Varying an antibody against a Chlorobium thioesterase

The target was a thioesterase from Chlorobium: MSTEGTRFAISMEVRPEDIDLMGHVNNIVYLRWVQEAAVAHWNTLAPSEERETIVWVVRRHEIDYKRPAFSGDPLKAETWIGNATRFAFDRHTAIINVSSSRILALSRTVWCPIDRKTGRPADVSPAVRDLFSIPA

The starting antibody Fv, numbered sequentially along each chain, was: VH: EVQLVQSGAEVKKPGSSVKVSCKASGYTFTDYYMNWVRQAPGQGLEWMGEIYPGVNIIFYAQKFQGRVTITADKSTSTAYMELSSLRSEDTAVYYCARETFDYYGYDAFDYWGQGTTVTVSS VL: DIQMTQSPSSLSASVGDRVTITCRISENVYSYLAWYQQKPGKAPKLLIYAADNLEDGVPSRFSGSGSGTDFTLTISSLQPEDFATYYCQHSYKPPLTFGQGTKLEIK

Predicted complex (target, then binder):
């Protein structure tokens, strides 16, 4: 049975400083976009109380690079939550070239919720889990 | 070894639908686009659409928009193409084809199914 | 849609001949261009990917060249088994259109 959360998307553009000596986007920049999509998703849907009390830290990035990106390419990132445990959330992200419609990179990022004041793992309430369409 | 095995031939009446399956084996199904291509008797190859099963990204050729549905079942590594409102000009051999690509490599249809003949006749 | 035009639509040639087939494309597809061979009753077979790279198991008499909008498939010394229809195809962006095909007949 497939269990995937609702997808969220942001647009972004290649910046001049993102280009490496080979004339395409540096691979590290894709991870910046992955994190920007995750942050935007959280900030859009999460209630203000949770945004003030929970800090998300990354435990792991896995990323596959599929096509290069070039200066001026219009990009979007689609992101969603897959499997989740009490303290570990698998986030999937696709970086897509809008002009060609082709996938440029695919990632799985393990995010861990941390209580801002205590620095210890924090619970994400059932209500917030429902907002992100996190499967049971 | 990579294999794409398609469902058997179909004979259909105008106005009905057909659903062709393509079972993939020998590779990670979710890491490649799966394409559908048809060929009417004596005609060239016509791209119908594609799916990237790993993230369920789907594109259709404009000609088939509204009549074609492409899906994938990740648990069985099987792609499906359903064509509705069939007409006699939909008589063709229907192929699935894997599209491989990497960052500095190539994008091409490197493995093809054996083809499924669909005949639409009254 | 990116339009693909192959030339010639058909040709006859003798064993040992050098054969050239061209593919002209309505917009820049960079090197996202492949060539396929299809024999009657069979699925297409990949010959050339990324414009000029020979697929494993394809005889070295096949070669590809070009970039952008103009591409060429060459068979340096035609063999009897090369009787087939040949297609170019771009993979730059959907729709991933094919050329109309070139039917090669051995004279």
């Amino acid at each position: 049975m497939s269990t995937e959360g609702t997808r969220f998307a942001i647009s972004m553009e290649v910046r001049p400083e993102d280009i490496d000596l080979m004339g395409h986007v540096n691979n590290i920049v894709y991870l910046r976009w992955v994190q920007e999509a995750a942050v935007a998703h959280w900030n859009t849907l999460a209630p203000s109380e949770e945004r003030e009390t929970i800090v998300w830290v990354v435990r792991r990035h896995e990323i596959d690079y599929k096509r290069p990106a070039f200066s001026g390419d219009p990009l979007k990132a689609e992101t969603w939550i897959g499997n989740a445990t009490r303290f570990a959330f698998d986030r999937h992200t696709a970086i897509i070239n809008v002009s060609s419609s082709r996938i440029l990179a695919l990632s799985r990022t393990v995010w861990c919720p941390i209580d801002r004041k205590t620095g210890r793992p924090a619970d994400v309430s059932p209500a917030v889990r429902d907002l992100f369409s996190i499967p049971a | 070894e990579v294999q794409l095995v398609q469902s058997g031939a179909e004979v259909k009446k105008p106005g009905s639908s057909v659903k062709v399956s393509c079972k993939a084996s020998g590779y990670t199904f979710t890491d490649y686009y799966m394409n559908w291509v048809r060929q009417a008797p004596g005609q060239g190859l016509e791209w119908m659409g594609e799916i990237y099963p790993g993230v369920n990204i789907i594109f259709y050729a404009q000609k088939f928009q509204g009549r074609v549905t492409i899906t994938a079942d990740k648990s069985t590594s099987t792609a499906y193409m359903e064509l509705s409102s069939l007409r006699s000009e939909d008589t063709a051999v229907y192929y699935c084809a894997r599209e491989t690509f990497d960052y500095y490599g190539y994008d091409a249809f490197d493995y093809w199914g054996q083809g499924t003949t669909v005949t639409v006749s009254s | 849609d990116i339009q693909m035009t192959q030339s010639p639509s058909s040709l006859s040639a003798s064993v040992g001949d050098r054969v050239t087939i061209t593919c002209r494309i309505s917009e820049n597809v960079y090197s996202y261009l492949a060539w396929y061979q299809q024999k009657p009753g069979k699925a297409p077979k990949l010959l050339i990917y990324a414009a000029d790279n020979l697929e494993d198991g394809v005889p070295s008499r096949f070669s590809g060249s070009g970039s952008g909008t103009d591409f060429t498939l060459t068979i340096s010394s035609l063999q009897p088994e090369d009787f087939a229809t040949y297609y170019c195809q771009h993979s730059y962006k959907p729709p991933l259109t094919f050329g109309q095909g070139t039917k090669l007949e051995i004279k």

All structures and binding effects were computed with a model, and none was measured.

The first trial combined heavy-chain Asp31Pro, Tyr33Asn and Tyr52Lys. Asp31 lay near the like-charged target Asp64, Tyr33 rested on target Arg102 and hydrogen-bonded to the Ile103 backbone, and Tyr52 covered target Ile103 and Leu106. As a result of these replacements, predicted affinity decreased, and the start remained the incumbent. The model could not place the variant reliably. Losing two rings beside a hydrophobic strand may have outweighed any relief of repulsion.

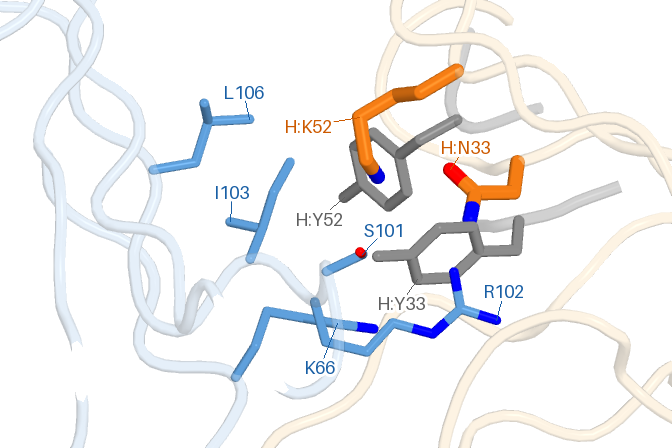
Heavy-chain Tyr52Lys and Tyr33Asn near target Arg102, Ile103 and Leu106, with old side chains gray, new ones orange and target residues blue. Throughout, dashed lines are the polar contacts of just the one model drawn; only those that persist from model to model count as bonds in the text.

Next came light-chain Pro94Val, in CDR-L3, where proline only grazed target Ser100, Ser101 and Arg102. On a quick pass, it seemed to help predicted binding, and the variant became the incumbent. Val94 packed against Ser101 and made a backbone-to-backbone hydrogen bond with Ser100. Proline has no amide hydrogen to donate, so freeing that group probably helped.

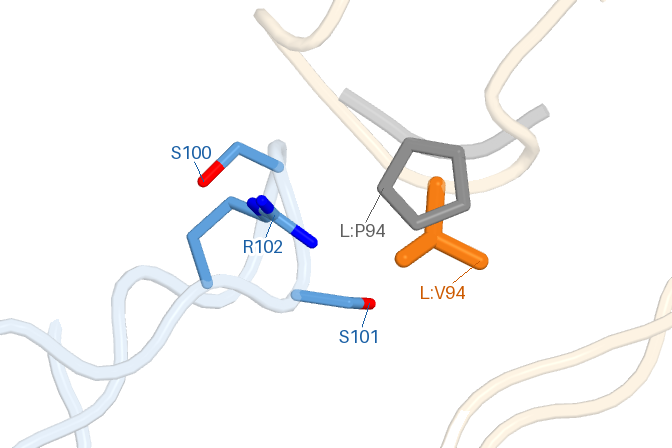
Light-chain Pro94Val beside target Ser100, Ser101 and Arg102.

The third trial replaced that valine, with its hold on target Ser100 and Ser101, by light-chain Val94Gln. In this variant, predicted recognition of the target was poorer, so valine stayed. Glutamine kept both contacts and reached target Arg102, but heavy-chain Tyr33 lost its packing on that arginine. The longer side chain may have crowded an occupied site.

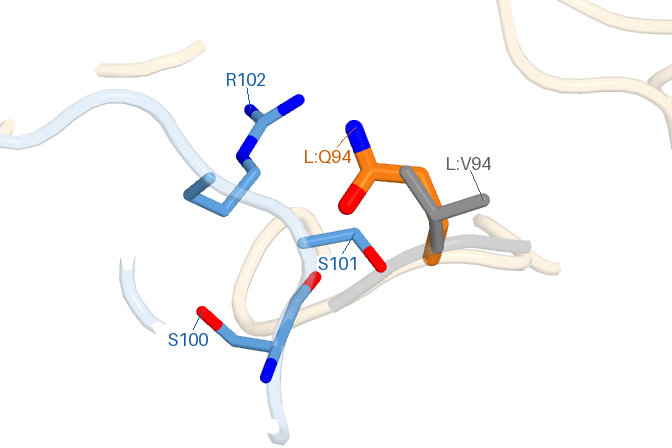
Light-chain Val94Gln beside target Ser100, Ser101 and Arg102.

The fourth trial paired heavy-chain Tyr52Trp and Tyr103Ser. Tyr52 covered target Ile103 and Leu106, while Tyr103, in CDR-H3, lay along target Tyr65 through Pro68 and bonded backbone to backbone with Lys66. From what the model said, the pair likely diminished binding, and it was dropped. Trp52 added contact with target Lys66, but Ser103 hardly met the target. Serine was perhaps too small, although the tryptophan could have contributed to the loss.

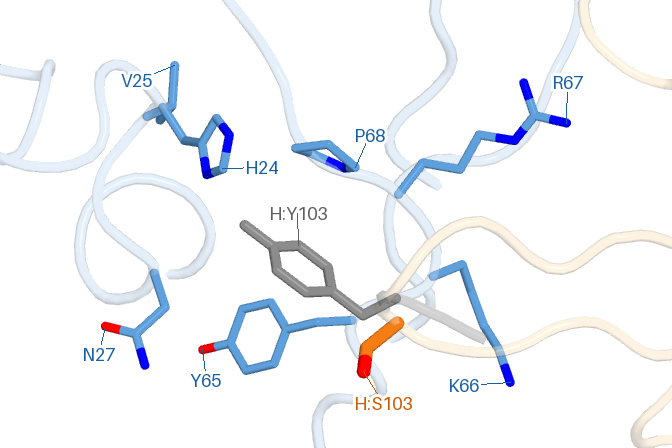
Heavy-chain Tyr103Ser near target Tyr65, Lys66, Arg67 and Pro68.

The fifth trial joined heavy-chain Val55Phe with light-chain Val94Lys. Val55, in CDR-H2, sat against target Trp80 and Leu106 with its backbone bonded to Arg7, and Val94 held target Ser100 and Ser101. With these replacements, modelled affinity fell, and the incumbent stood. Phe55 additionally reached target His92, but Lys94 put a positive charge beside target Arg102, which lost its salt bridge to heavy-chain Glu50 and its packing with Tyr33. As with glutamine, a long residue at light-chain 94 appeared to disturb the arginine's partners.

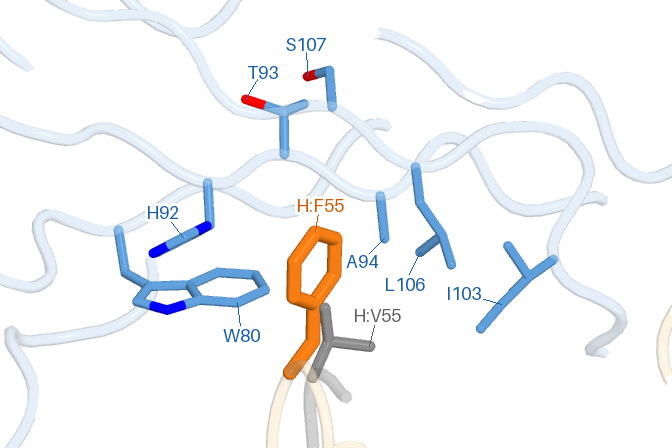
Heavy-chain Val55Phe near target Trp80, His92 and Leu106.

The sixth trial made heavy-chain Tyr103Trp alone, replacing the ring that lay along target Tyr65 through Pro68. At first look, it seemed binding-neutral in the model, and it was not kept. Tryptophan reached target His24 and Tyr30 but gave up the packing and backbone bond with Lys66, so gains and losses may have cancelled.

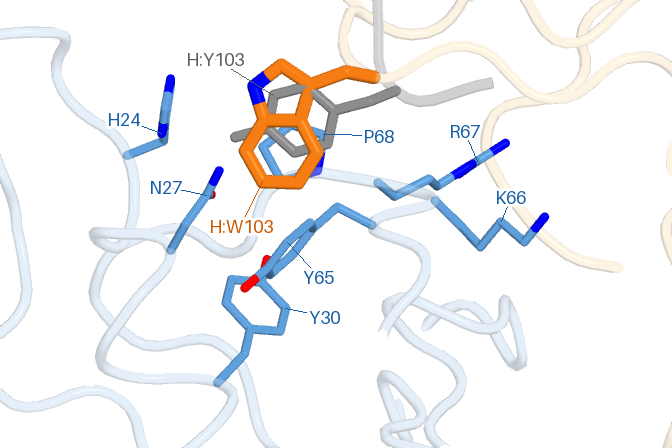
Heavy-chain Tyr103Trp among target His24, Tyr30, Tyr65 and Lys66.

The seventh trial combined heavy-chain Phe59Ile and Tyr103Lys. Phe59 leaned on target Ser101, and Tyr103 lined the same stretch as before. In this variant, computed recognition was poorer, leaving the incumbent in place. Ile59 still met Ser101, whereas Lys103 only brushed the target. A positive side chain plausibly fitted badly beside target Lys66 and Arg67, though it was not tested alone.

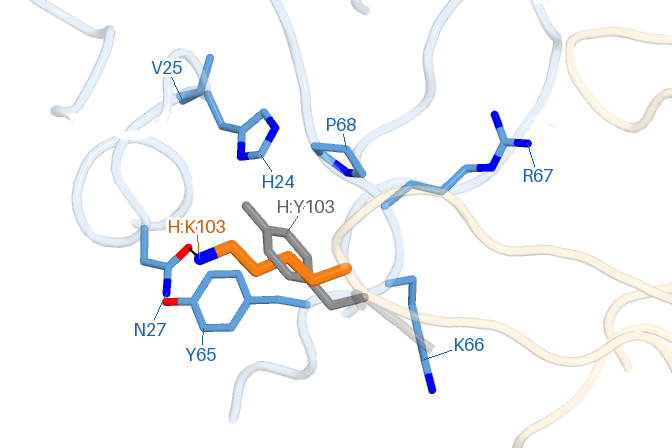
Heavy-chain Tyr103Lys near target Asn27, Lys66, Arg67 and Pro68.

The eighth trial was light-chain Ser91Thr, at a residue whose backbone hydrogen-bonded to target Arg67. According to the model, it likely had no effect on binding, and serine stayed. Threonine kept the bond, and light-chain Leu96 gained contact with target Arg102. A bond made through the backbone presumably cared little about an extra methyl group.

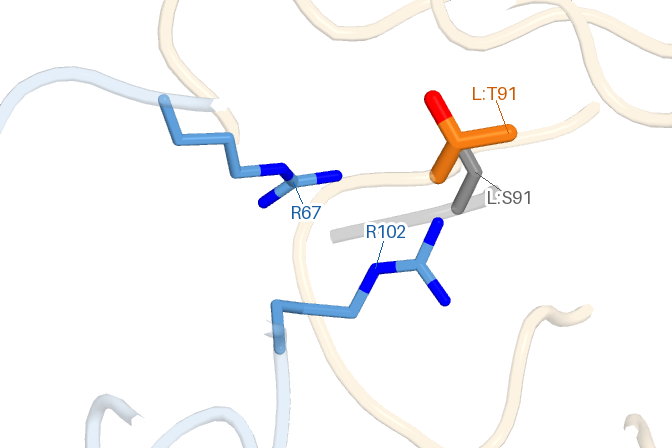
Light-chain Ser91Thr with target Arg67 and Arg102.

The ninth trial made heavy-chain Phe101His, Tyr103Leu and Tyr106Lys, all in CDR-H3. Phe101 packed on target Lys66 and Ile103, Tyr103 ran along target Tyr65 through Pro68, and Tyr106 had no lasting contact. As a result of the three, predicted affinity increased, giving a new incumbent. His101 touched target Lys66, Arg67 and Arg102 and hydrogen-bonded to the Ile103 backbone, which a phenyl ring cannot do. Leu103 packed on target Tyr65 and Arg67 and bonded backbone to backbone with Tyr65 and Lys66, while Lys106 made no stable contact. The added hydrogen bonds may explain the gain, but no single replacement could be credited.

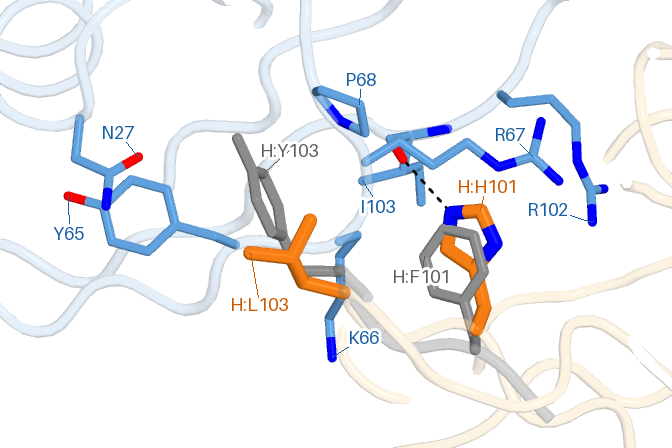
Heavy-chain Tyr103Leu and Phe101His near target Tyr65, Lys66, Arg67 and Ile103.

The tenth trial paired heavy-chain Phe59Glu with light-chain Lys93Thr, whose original residues rested on target Ser101 and Ser100, respectively. A quick pass suggested no real change in predicted binding, and neither was kept. Both contacts survived, and Thr93 added hydrogen bonds to the backbone of target Ser99 and Ser100. These positions may be tolerant, or the two effects may have offset each other.

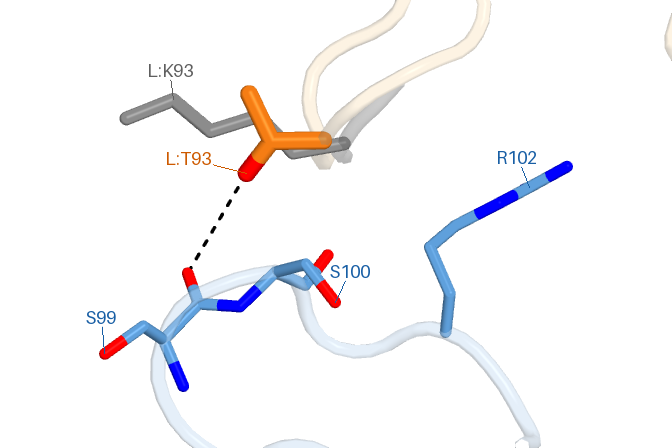
Light-chain Lys93Thr near target Ser99, Ser100 and Arg102.

The eleventh trial restored three starting residues through heavy-chain His101Phe and Leu103Tyr and light-chain Val94Pro. The outgoing residues had hydrogen-bonded to the target backbone at Ile103, at Tyr65 and Lys66, and at Ser100, respectively. In this variant, modelled recognition was far poorer, and the incumbent held. Both rings packed widely and Tyr103 kept the backbone bonds, but the bonds to target Ile103 and Ser100 vanished. More packing apparently could not substitute for them.

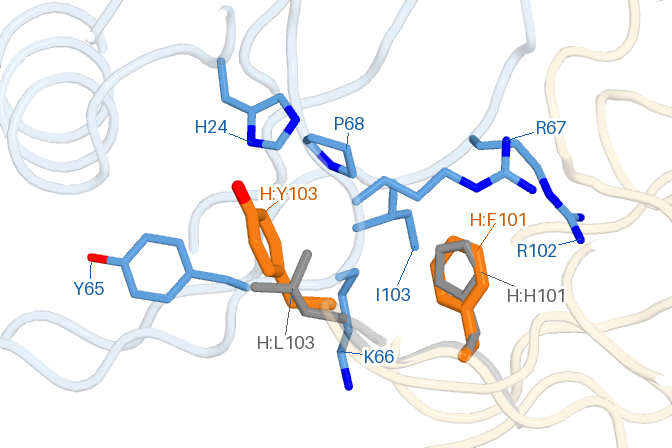
Heavy-chain Leu103Tyr and His101Phe near target Tyr65, Lys66, Arg67 and Ile103.

The twelfth trial combined heavy-chain Thr100Pro and light-chain Leu33Phe, at two positions without persistent target contact. From what the model said, they likely enhanced binding, and both entered the incumbent. Neither new residue engaged the target, and heavy-chain His101 even lost its packing on target Arg102, so the contacts did not explain the gain. Proline might have stiffened CDR-H3, or phenylalanine might have braced CDR-L1.

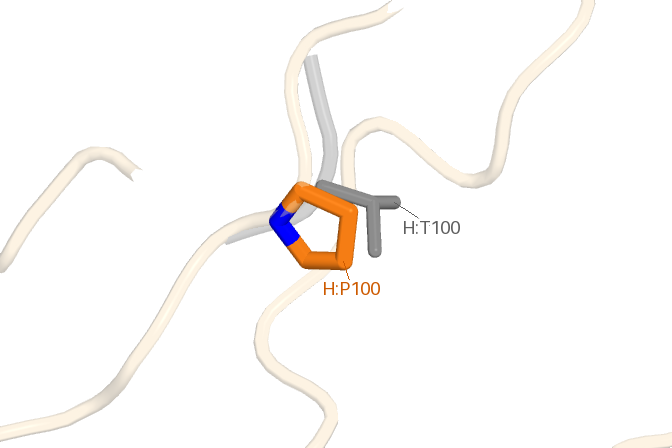
Heavy-chain Thr100Pro, with no target residue near enough to be drawn.

The thirteenth trial made light-chain Tyr32Gly and Leu96Glu. Tyr32, in CDR-L1, lay against target Arg67, and Leu96 just skimmed target Arg102. With this pair, predicted affinity dropped sharply, and it was discarded. Glu96 formed a salt bridge with Arg102, but Gly32 lost touch with the target. Light-chain Tyr92 lost its backbone bond to target Arg67, and heavy-chain Asp102 its salt bridge to target Lys66. Removing the ring may have loosened that whole side of the interface.

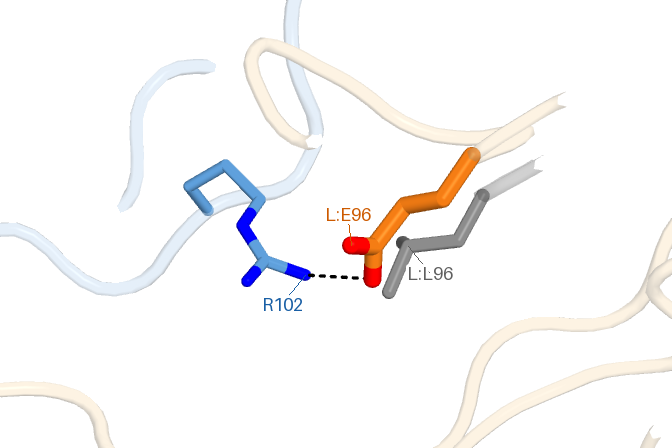
Light-chain Leu96Glu beside target Arg102.

The fourteenth trial brought together heavy-chain Val55Tyr and light-chain Lys93Leu and Val94Thr. Val55 met target Arg7, Trp80 and Leu106, Lys93 rested on target Ser100, and Val94 held Ser100 and Ser101. On a quick pass, the set seemed to hurt predicted binding, and the incumbent stayed. Tyr55 reached target His92 and bonded to the Ser107 backbone, Leu93 kept its packing, and Thr94 added hydrogen bonds to Ser100 and Ser101. Heavy-chain Tyr52 lost a bond to target Lys66, but the contacts offered no clear explanation.

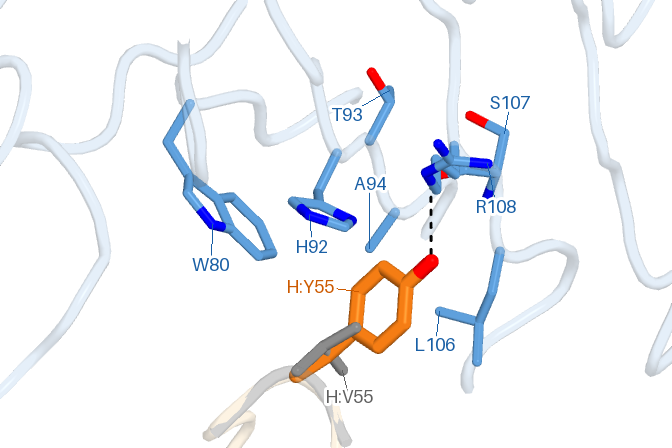
Heavy-chain Val55Tyr near target Trp80, His92, Leu106 and Ser107.

The fifteenth trial made heavy-chain Val55Asp and Ile57Asn with light-chain Ser91Asp. Val55 and Ile57 covered target Trp80, Leu106 and Ile103, and the Ser91 backbone bonded to target Arg67. In this variant, predicted recognition was much poorer, and nothing was carried forward. No trustworthy binding arrangement emerged. Burying polar groups against a hydrophobic patch was a likely cost, although Asp91 may also have mattered.

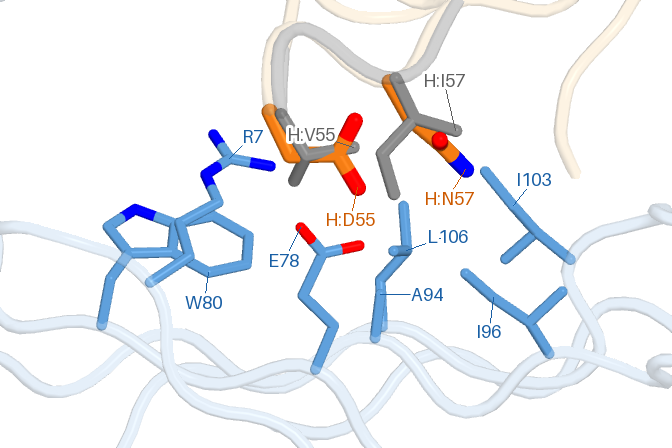
Heavy-chain Val55Asp and Ile57Asn, laid onto the earlier design's pose, near target Trp80, Ile103 and Leu106.

The sixteenth trial was light-chain Tyr32Glu alone, replacing the ring against target Arg67. By the model's account, it likely diminished binding greatly, and tyrosine stayed. Glu32 formed a salt bridge with Arg67, yet heavy-chain Asp102 again lost its bridge to target Lys66. As the glycine variant had hinted, a broad surface against this arginine seemed important, and an opposite charge could not replace it.

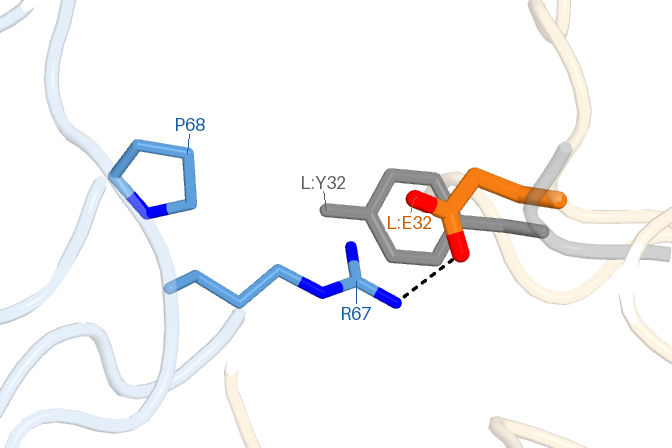
Light-chain Tyr32Glu beside target Arg67 and Pro68.

The best design came from the twelfth trial, carrying heavy-chain Thr100Pro, Phe101His, Tyr103Leu and Tyr106Lys and light-chain Leu33Phe and Pro94Val. It was predicted to bind far better than the start, with a confidently modelled interface: VH: EVQLVQSGAEVKKPGSSVKVSCKASGYTFTDYYMNWVRQAPGQGLEWMGEIYPGVNIIFYAQKFQGRVTITADKSTSTAYMELSSLRSEDTAVYYCAREPHDLYGKDAFDYWGQGTTVTVSS VL: DIQMTQSPSSLSASVGDRVTITCRISENVYSYFAWYQQKPGKAPKLLIYAADNLEDGVPSRFSGSGSGTDFTLTISSLQPEDFATYYCQHSYKVPLTFGQGTKLEIK

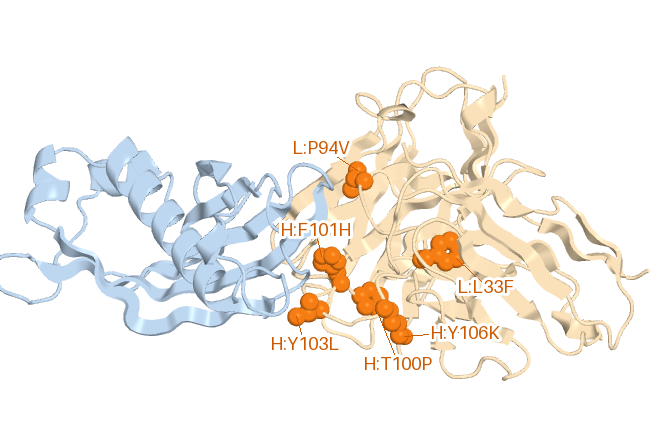
The final complex, with the target pale blue, the binder pale orange and side chains that differ from the start as orange spheres.

The predictions favored a binder that surrounded two target arginines with both rings and acids. Arg67 took light-chain Tyr32, the backbones of light-chain 91 and 92, and heavy-chain Asp107. Arg102 took heavy-chain Tyr33, Glu50 and Glu99. Nearby, heavy-chain Asp102 paired with target Lys66, and heavy-chain Tyr52, Val55 and Ile57 gave hydrophobic cover to target Trp80, Ile103 and Leu106.

They also favored hydrogen bonds to the target's backbone, with a compact valine at light-chain 94 for Ser100, a polar ring at heavy-chain 101 for Ile103, and a sizeable uncharged residue at heavy-chain 103 for Lys66. They argued against proline or long side chains at light-chain 94 and against trading light-chain Tyr32 for a salt bridge. Less certainly, since these came only in combinations, they disfavored serine or lysine at heavy-chain 103, large rings at heavy-chain 55, and small polar or charged residues over the hydrophobic patch.